Scientist: The target is large ribosomal subunit protein uL23 from Methanococcus maripaludis: MDAFDVIKTPIVSEKTMKLIEEENRLVFYVERKATKADVRAAIKELFDAEVADINTSITPKGKKKAYITLKDEYNAGEVAASLGIY

The starting binder is a nanobody, numbered sequentially along its chain: EVQLVESGGGLVKPGGSLRLSCAASGFTSGRRNMFWFRQAPGKEREFVSAIYSSGKIKYADSVKGRFTISRDNAKNSLYLQMNSLRAEDTAVYYCVTPGVTGGELIYYWGQGTLVTVSS

Structure prediction before any mutation:
Amino acid sequence: MDAFDVIKTPIVSEKTMKLIEEENRLVFYVERKATKADVRAAIKELFDAEVADINTSITPKGKKKAYITLKDEYNAGEVAASLGIY
Amino acid sequence: EVQLVESGGGLVKPGGSLRLSCAASGFTSGRRNMFWFRQAPGKEREFVSAIYSSGKIKYADSVKGRFTISRDNAKNSLYLQMNSLRAEDTAVYYCVTPGVTGGELIYYWGQGTLVTVSS
């Protein structure tokens, strides 16, 4: 699956900003059909970052959320900054 | 507003060289991940090269050793030096950057610049 089609929308809130700072974790809405492997590949292609762990869930409205923890040698805050979030 | 404007495309013979430019405005390109993509007629778009905010660079296997991506932060510009051009390199080349605007992840694309490699 094309990386540009996998990662949809960052979820930006006080809670997700804490996840970035305290847990090295990003939260995105992702393509519903995307697998964890698709998400891992997309993060590598888009941000040159390697993933330590991925948790996904489906919201009541049918959107797929991905909680993406980066490996320690990568910084979630820098990834967010590269998107203009910070 | 974010804008990307490519230039430098043209007609060149096999084995020749071209240098593509991408002028960025509305953001600081040195802080973004920047990409070159290309699309040949009748084909899907294809990754060519990336330069990441960290400074790390990647190339598609088909262009390694022939193409060089670079960035000039003083001019807020991205470049692609293309050497040893082949007929297969014929395509419209696009400069691309992902960014968040209004809470949405947007992939900003330039208008493209045409490269034709032909005898």

Where do they meet?

Colleague: The site combines the target's helical residues Phe4, Leu46, Phe47 and Leu83 with the stretch from Ile7 to Pro10 and acidic residues such as Glu45 and Asp48. All three of the binder's CDR loops take part, along with some of its framework. Every structure and outcome here is computed, with no experimental test behind it.

Scientist: What happens with F35L in CDR1 and Y107E in CDR3?

Colleague: The modelled interaction gets far weaker, with no reliable pose. In the parent sequence, binder Phe35 rests on target Leu46, while binder Tyr107 covers target Phe4 and hydrogen-bonds to the Ile7 backbone. Shrinking one ring and replacing the other with a charge probably suits this hydrophobic patch poorly.

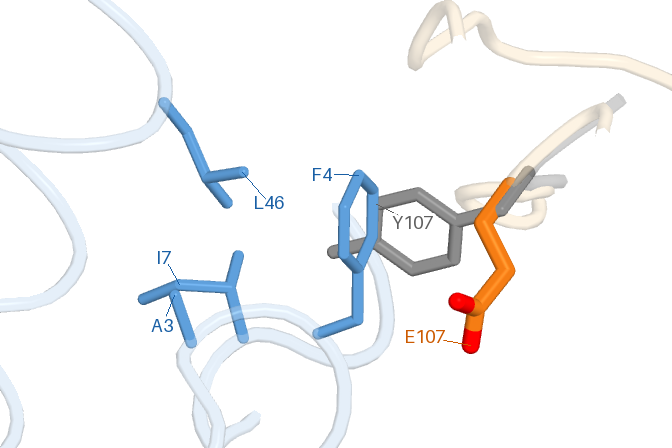
Y107E is shown near target Phe4, Ile7 and Leu46, with the old side chain gray, the new one orange and target residues blue. Only one of the repeated predictions is pictured each time, with dashes for its possible hydrogen bonds; a bond that most other predictions lack is treated as absent in the text.

Scientist: And N33Y in CDR1 with Y52R in CDR2?

Colleague: By the model, this variant is much less likely to bind. Binder Asn33 normally hydrogen-bonds to the backbone of target Leu46, and binder Tyr52 to that of Glu45, its ring lying along Glu45 through Asp48. Neither replacement obviously reproduces that geometry, but the new pose is too uncertain to interpret.

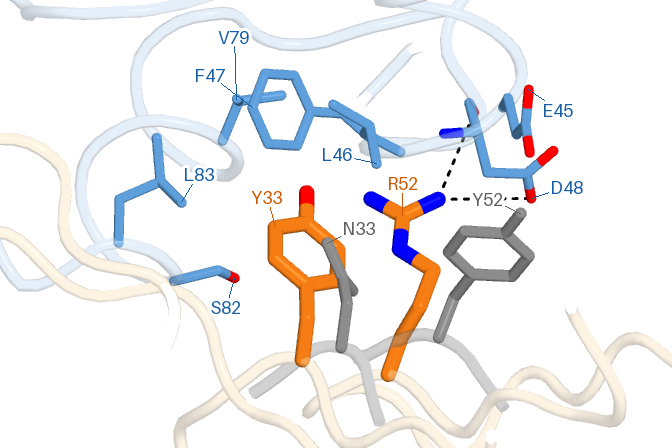
Y52R and N33Y are shown with target Glu45 through Asp48, Ser82 and Leu83.

Scientist: What about G103L and Y107A, both in CDR3?

Colleague: They are predicted to weaken binding. Binder Ala107 still meets target Phe4 but loses the bond to Ile7, and binder Trp109 comes off Phe4. Position 103 only grazes the target either way. New contacts from binder Pro98 and Leu105 apparently fail to make up for the missing tyrosine.

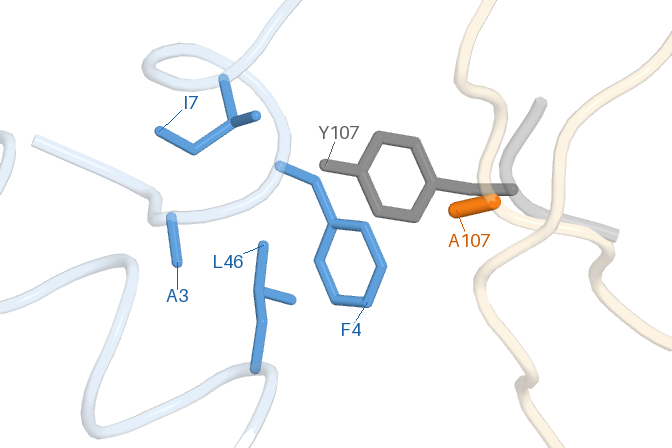
Y107A is shown with target Phe4, Ile7 and Leu46.

Scientist: How do Y52E and S53T in CDR2 fare?

Colleague: The variant is expected to be a far weaker binder, and has no dependable pose. Binder Ser53 only brushes target Ser82 in the parent, so suspicion falls on Glu52, which removes a ring and would bring negative charge toward target Glu45 and Asp48.

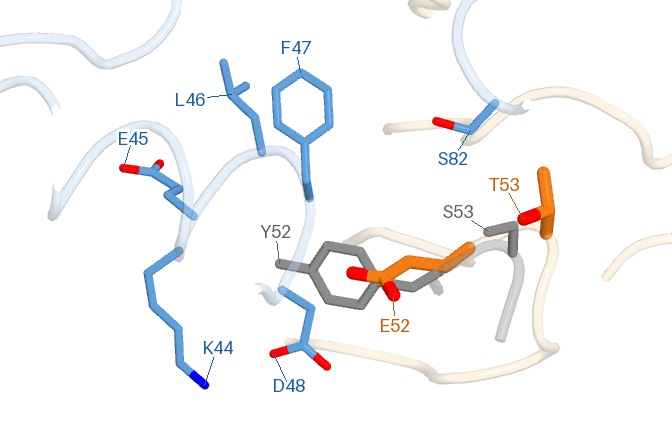
Y52E and S53T are shown with target Lys44 through Asp48 and Ser82.

Scientist: Suppose Y52A is paired with V100A in CDR3.

Colleague: Predicted binding weakens sharply, leaving the pose unresolved. Binder Val100 ordinarily nestles among target Pro10, Leu83 and Ile85, with a backbone hydrogen bond to Leu83. The alanines would remove packing surface from two separate patches, and either loss could matter.

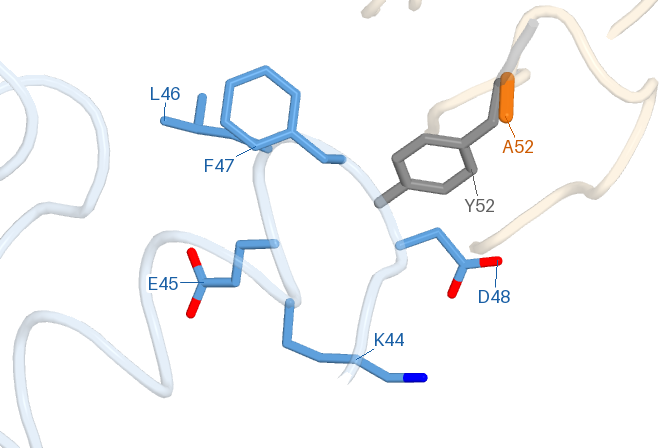
Y52A is laid onto the parent's pose beside target Lys44 through Asp48.

Scientist: What do F35Y and Y52H do?

Colleague: They make the modelled interaction much weaker, and no trustworthy pose emerges. Both positions stay aromatic, but histidine lacks tyrosine's reach toward the target Glu45 backbone, and binder Tyr35 needs room for a hydroxyl near target Leu46. Aromatic character alone seems insufficient.

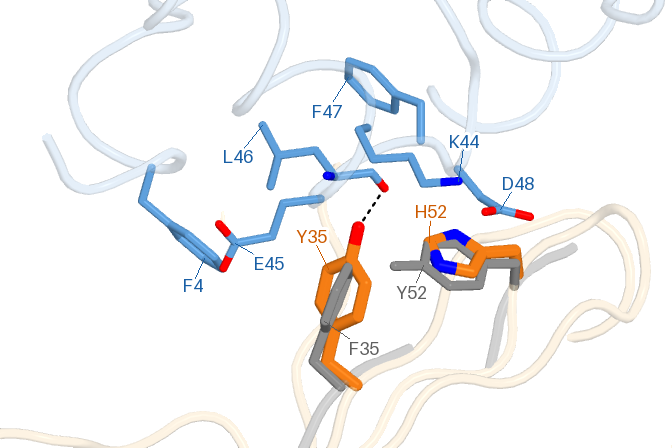
Y52H and F35Y are shown with target Phe4 and Lys44 through Asp48.

Scientist: And S53A in CDR2 with G99L in CDR3?

Colleague: This pair is predicted to strengthen binding, and the variant becomes the parent sequence. Binder Ala53 still skims target Ser82, while binder Leu99 lightly touches target Gly84 as well as Leu83. Binder Arg32 gains a hydrogen bond to the target Ala81 backbone. Replacing a flexible glycine may steady CDR3, though neither mutation is isolated.

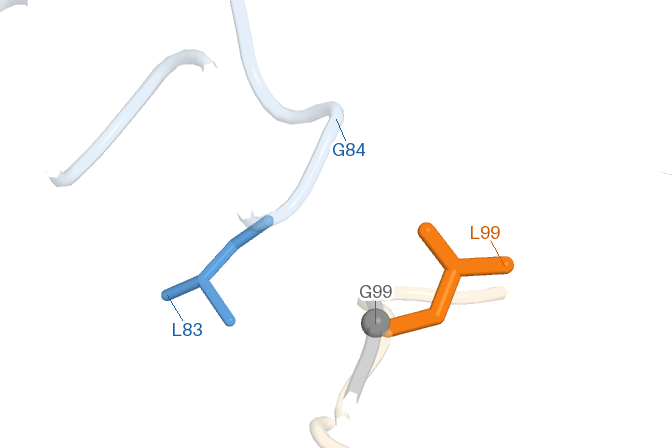
G99L is shown with target Leu83 and Gly84.

Scientist: How does that parent respond to N33I and Y107I?

Colleague: It becomes less likely to bind, by the model. Binder Ile33 lies against target Phe47 and Ser82, giving up asparagine's hydrogen bonds to Leu46 and Ser82. Binder Ile107 keeps contact with target Phe4 but cannot bond to Ile7 as tyrosine does. Hydrophobic contact seems a poor exchange for these polar links.

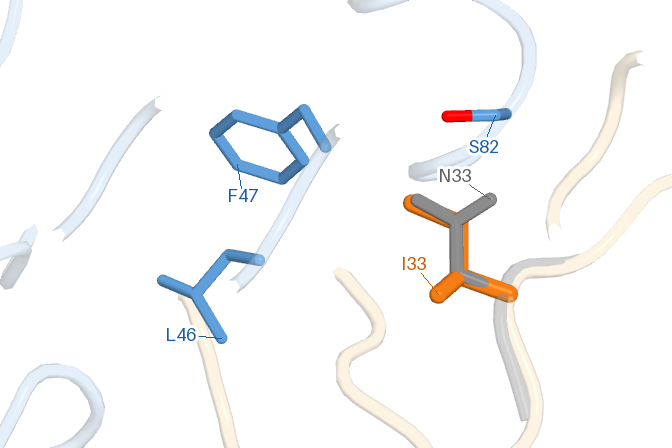
N33I is shown with target Leu46, Phe47 and Ser82.

Scientist: What about R32Y and F35Y in CDR1?

Colleague: The modelled interaction gets weaker. Binder Tyr32 trades the bond to target Ala81 for packing along Ser82 to Gly84. Binder Tyr35 keeps its contact with target Leu46, bonds to that backbone and reaches Phe4, while binder Leu105 slips off target Ile7. With gains alongside losses, the contacts do not clearly explain the decline.

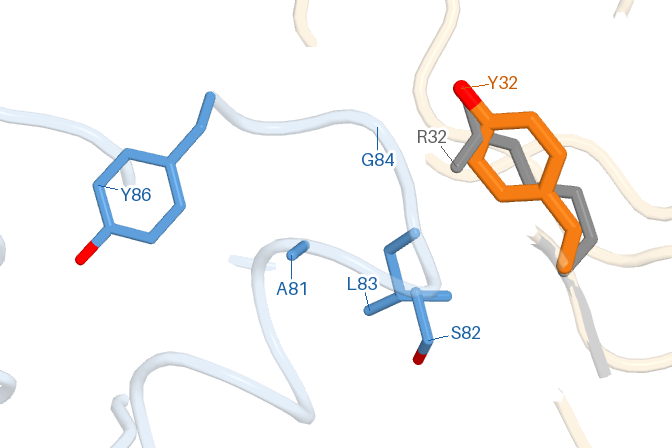
R32Y is shown with target Ala81 through Gly84.

Scientist: Take R32V together with K56N in CDR2.

Colleague: That variant is expected to be a stronger binder, and both mutations carry forward. Binder Val32 loses the bond to target Ala81 and merely brushes Ser82. Binder Asn56 replaces lysine's packing and salt bridge at target Asp48 with a hydrogen bond, and binder Phe35 gains contact with target Phe4. Shorter side chains may cost less to hold in place, but the credit cannot be divided.

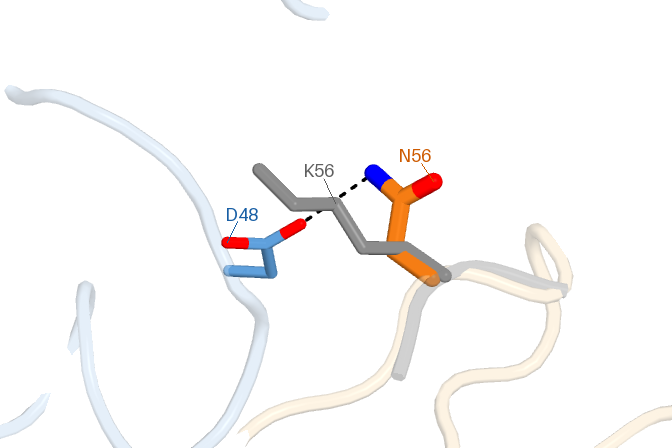
K56N is shown with target Asp48.

Scientist: What comes of S29L in CDR1 and K58R in CDR2?

Colleague: The modelled interaction gets stronger, making this the parent sequence. Binder Arg58 leans on target Glu45, whereas lysine forms a salt bridge with Asp48 and bonds to the Lys44 backbone, close to that residue's positive charge. Relief of repulsion might help. Position 29 makes no lasting target contact either way, although an indirect effect is possible.

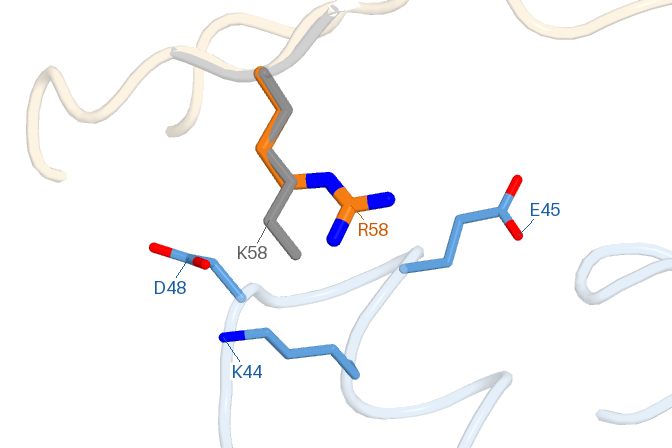
K58R is shown with target Lys44, Glu45 and Asp48.

Scientist: And F35W with V100M?

Colleague: They are predicted to weaken binding greatly. Binder Trp35 retains target Phe4 and Leu46, and binder Met100 retains target Pro10, Ile85 and the backbone bond to Leu83. However, binder Leu105 loses its packing against target Ile7 and Lys8, suggesting that the extra bulk displaces part of CDR3.

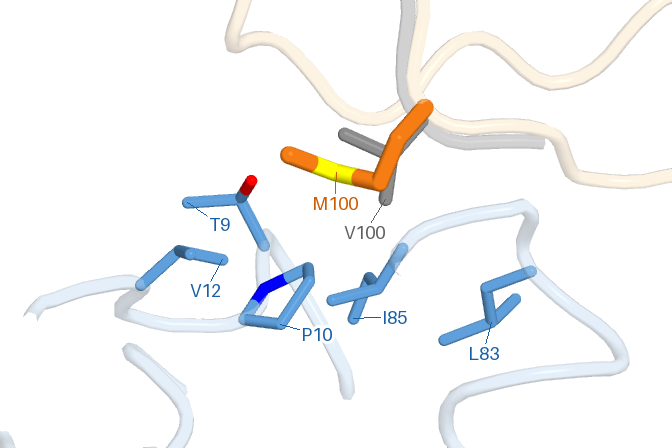
V100M is shown with target Pro10, Leu83 and Ile85.

Scientist: What if V100M comes with Y52L?

Colleague: The model makes binding far less likely. Binder Leu52 still reaches target Phe47 and Asp48, but loses the packing against Glu45 and Leu46 and the Glu45 backbone bond, which binder Arg58 picks up. Binder Met100 adds packing against target Leu83, yet binder Asn33 loses its bond to target Ser82, and binder Leu105 leaves target Ile7. Both mutations may contribute.

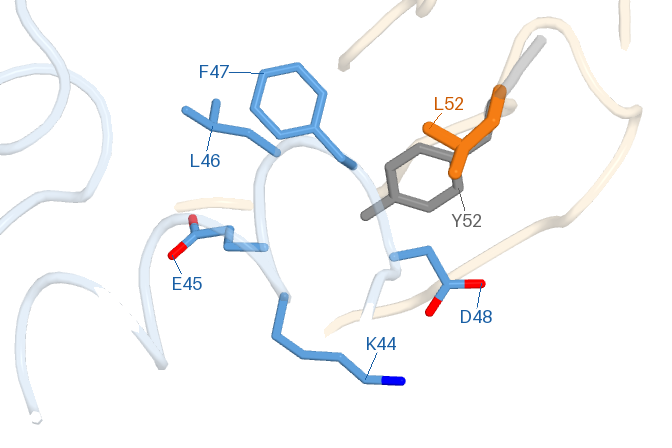
Y52L is shown with target Lys44 through Asp48.

Scientist: How about R31N in CDR1 with Y107V?

Colleague: The result is expected to be a weaker binder. Position 31 stays at the fringe, near target Ala81 and Ser82. Binder Val107 touches target Phe4 without bonding to Ile7, and binder Leu105 loses packing against target Thr9. As with alanine and isoleucine, contact with Phe4 alone appears not to replace tyrosine.

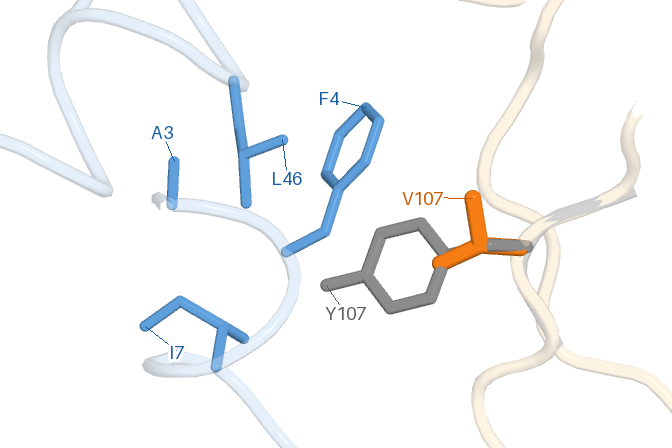
Y107V is shown with target Phe4, Ile7 and Leu46.

Scientist: What happens with Y52D and, in CDR3, L105I?

Colleague: The modelled interaction becomes far weaker, without a credible pose. In the parent, binder Leu105 lies along target Ile7 to Thr9, and its backbone bonds to Thr9. Isoleucine branches nearer the backbone and might disturb that fit, while binder Asp52 would put a short acid beside the target's acids.

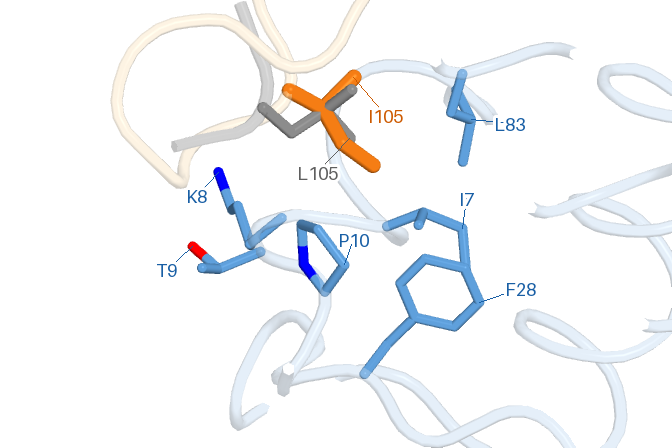
L105I is shown with target Ile7 through Pro10, Phe28 and Leu83.

Scientist: And R31L with R58K?

Colleague: Predicted binding is essentially unchanged, so the parent sequence stays. Binder Leu31 remains peripheral, and binder Lys58 only grazes target Lys44 and Glu45. Unless the mutations offset each other, arginine's packing against Glu45 matters little, which cautions against crediting K58R alone for the earlier gain.

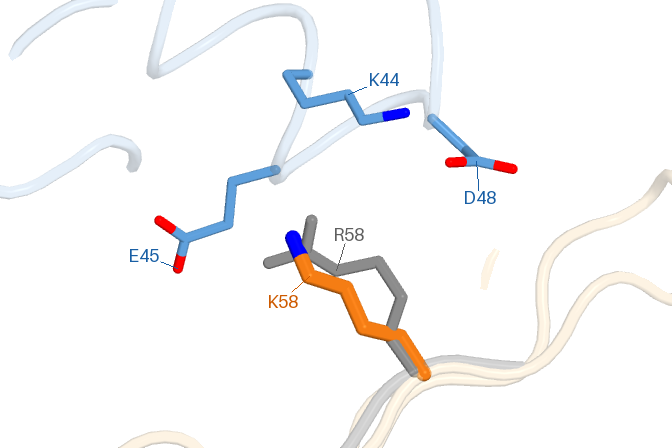
R58K is shown with target Lys44, Glu45 and Asp48.

Scientist: What do V32A and N33Y do?

Colleague: They are predicted to weaken binding. Position 32 still just skims target Ser82. Binder Tyr33 settles against target Phe47, Ser82 and Leu83 but forfeits asparagine's hydrogen bonds. Binder Arg31 gains a backbone bond to target Ser82, while binder Leu105 loses its hold on target Thr9. As with isoleucine, added packing at 33 seems not to repay the lost bonds.

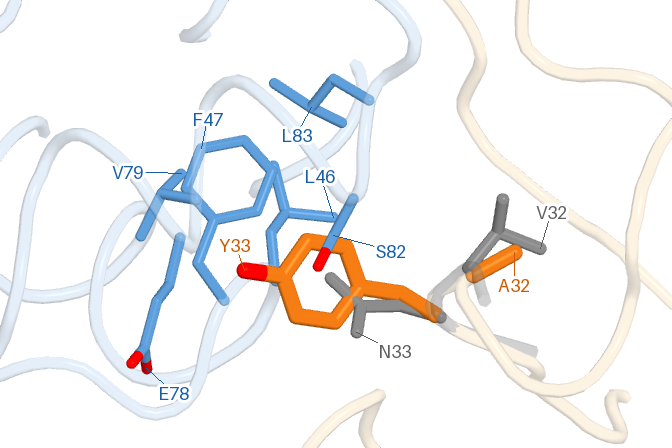
N33Y and V32A are shown with target Leu46, Phe47, Ser82 and Leu83.

Scientist: Which variant ranks highest overall?

Colleague: The one carrying S29L, R32V, S53A, K56N, K58R and G99L. It has a confidently modelled interface and is expected to be a far stronger binder than the start: EVQLVESGGGLVKPGGSLRLSCAASGFTLGRVNMFWFRQAPGKEREFVSAIYASGNIRYADSVKGRFTISRDNAKNSLYLQMNSLRAEDTAVYYCVTPLVTGGELIYYWGQGTLVTVSS

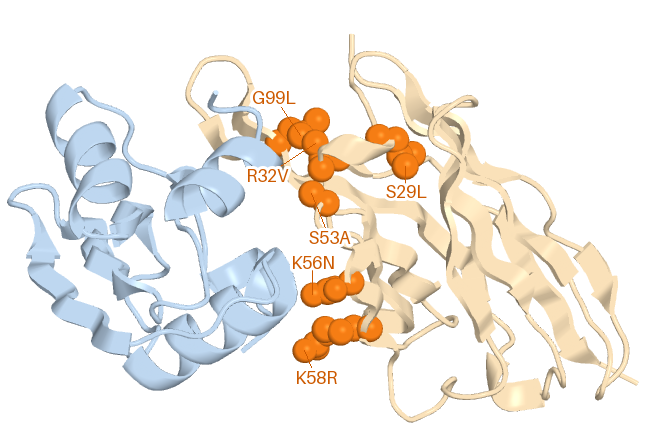
The whole final complex is shown with the target pale blue, the binder pale orange and side chains that differ from the start as orange spheres.

Scientist: So what does this target want from a binder?

Colleague: The predictions favor close hydrophobic packing combined with hydrogen bonds to the target's backbone. On the binder, that means tyrosine at 52 for target Glu45 through Asp48, tyrosine at 107 for target Phe4 and Ile7, and a small, polar asparagine at 33 for target Leu46 and Ser82.

Binder Phe35, Val100 and Leu105 appear to be the right size for their patches. Binder Phe37, Val96 and Trp109 also surround target Phe4, and framework Arg45 pairs with target Asp2 and Asp5, though no variant probes these. The rim looks more adaptable, accepting valine at 32, alanine at 53, asparagine at 56, leucine at 99 and either lysine or arginine at 58.

The predictions disfavor acids or other replacements at 52 and 107, hydrophobic bulk at 33, and resizing 35 or 100. Because the mutations come in pairs, each of these preferences is an inference from the pattern across variants.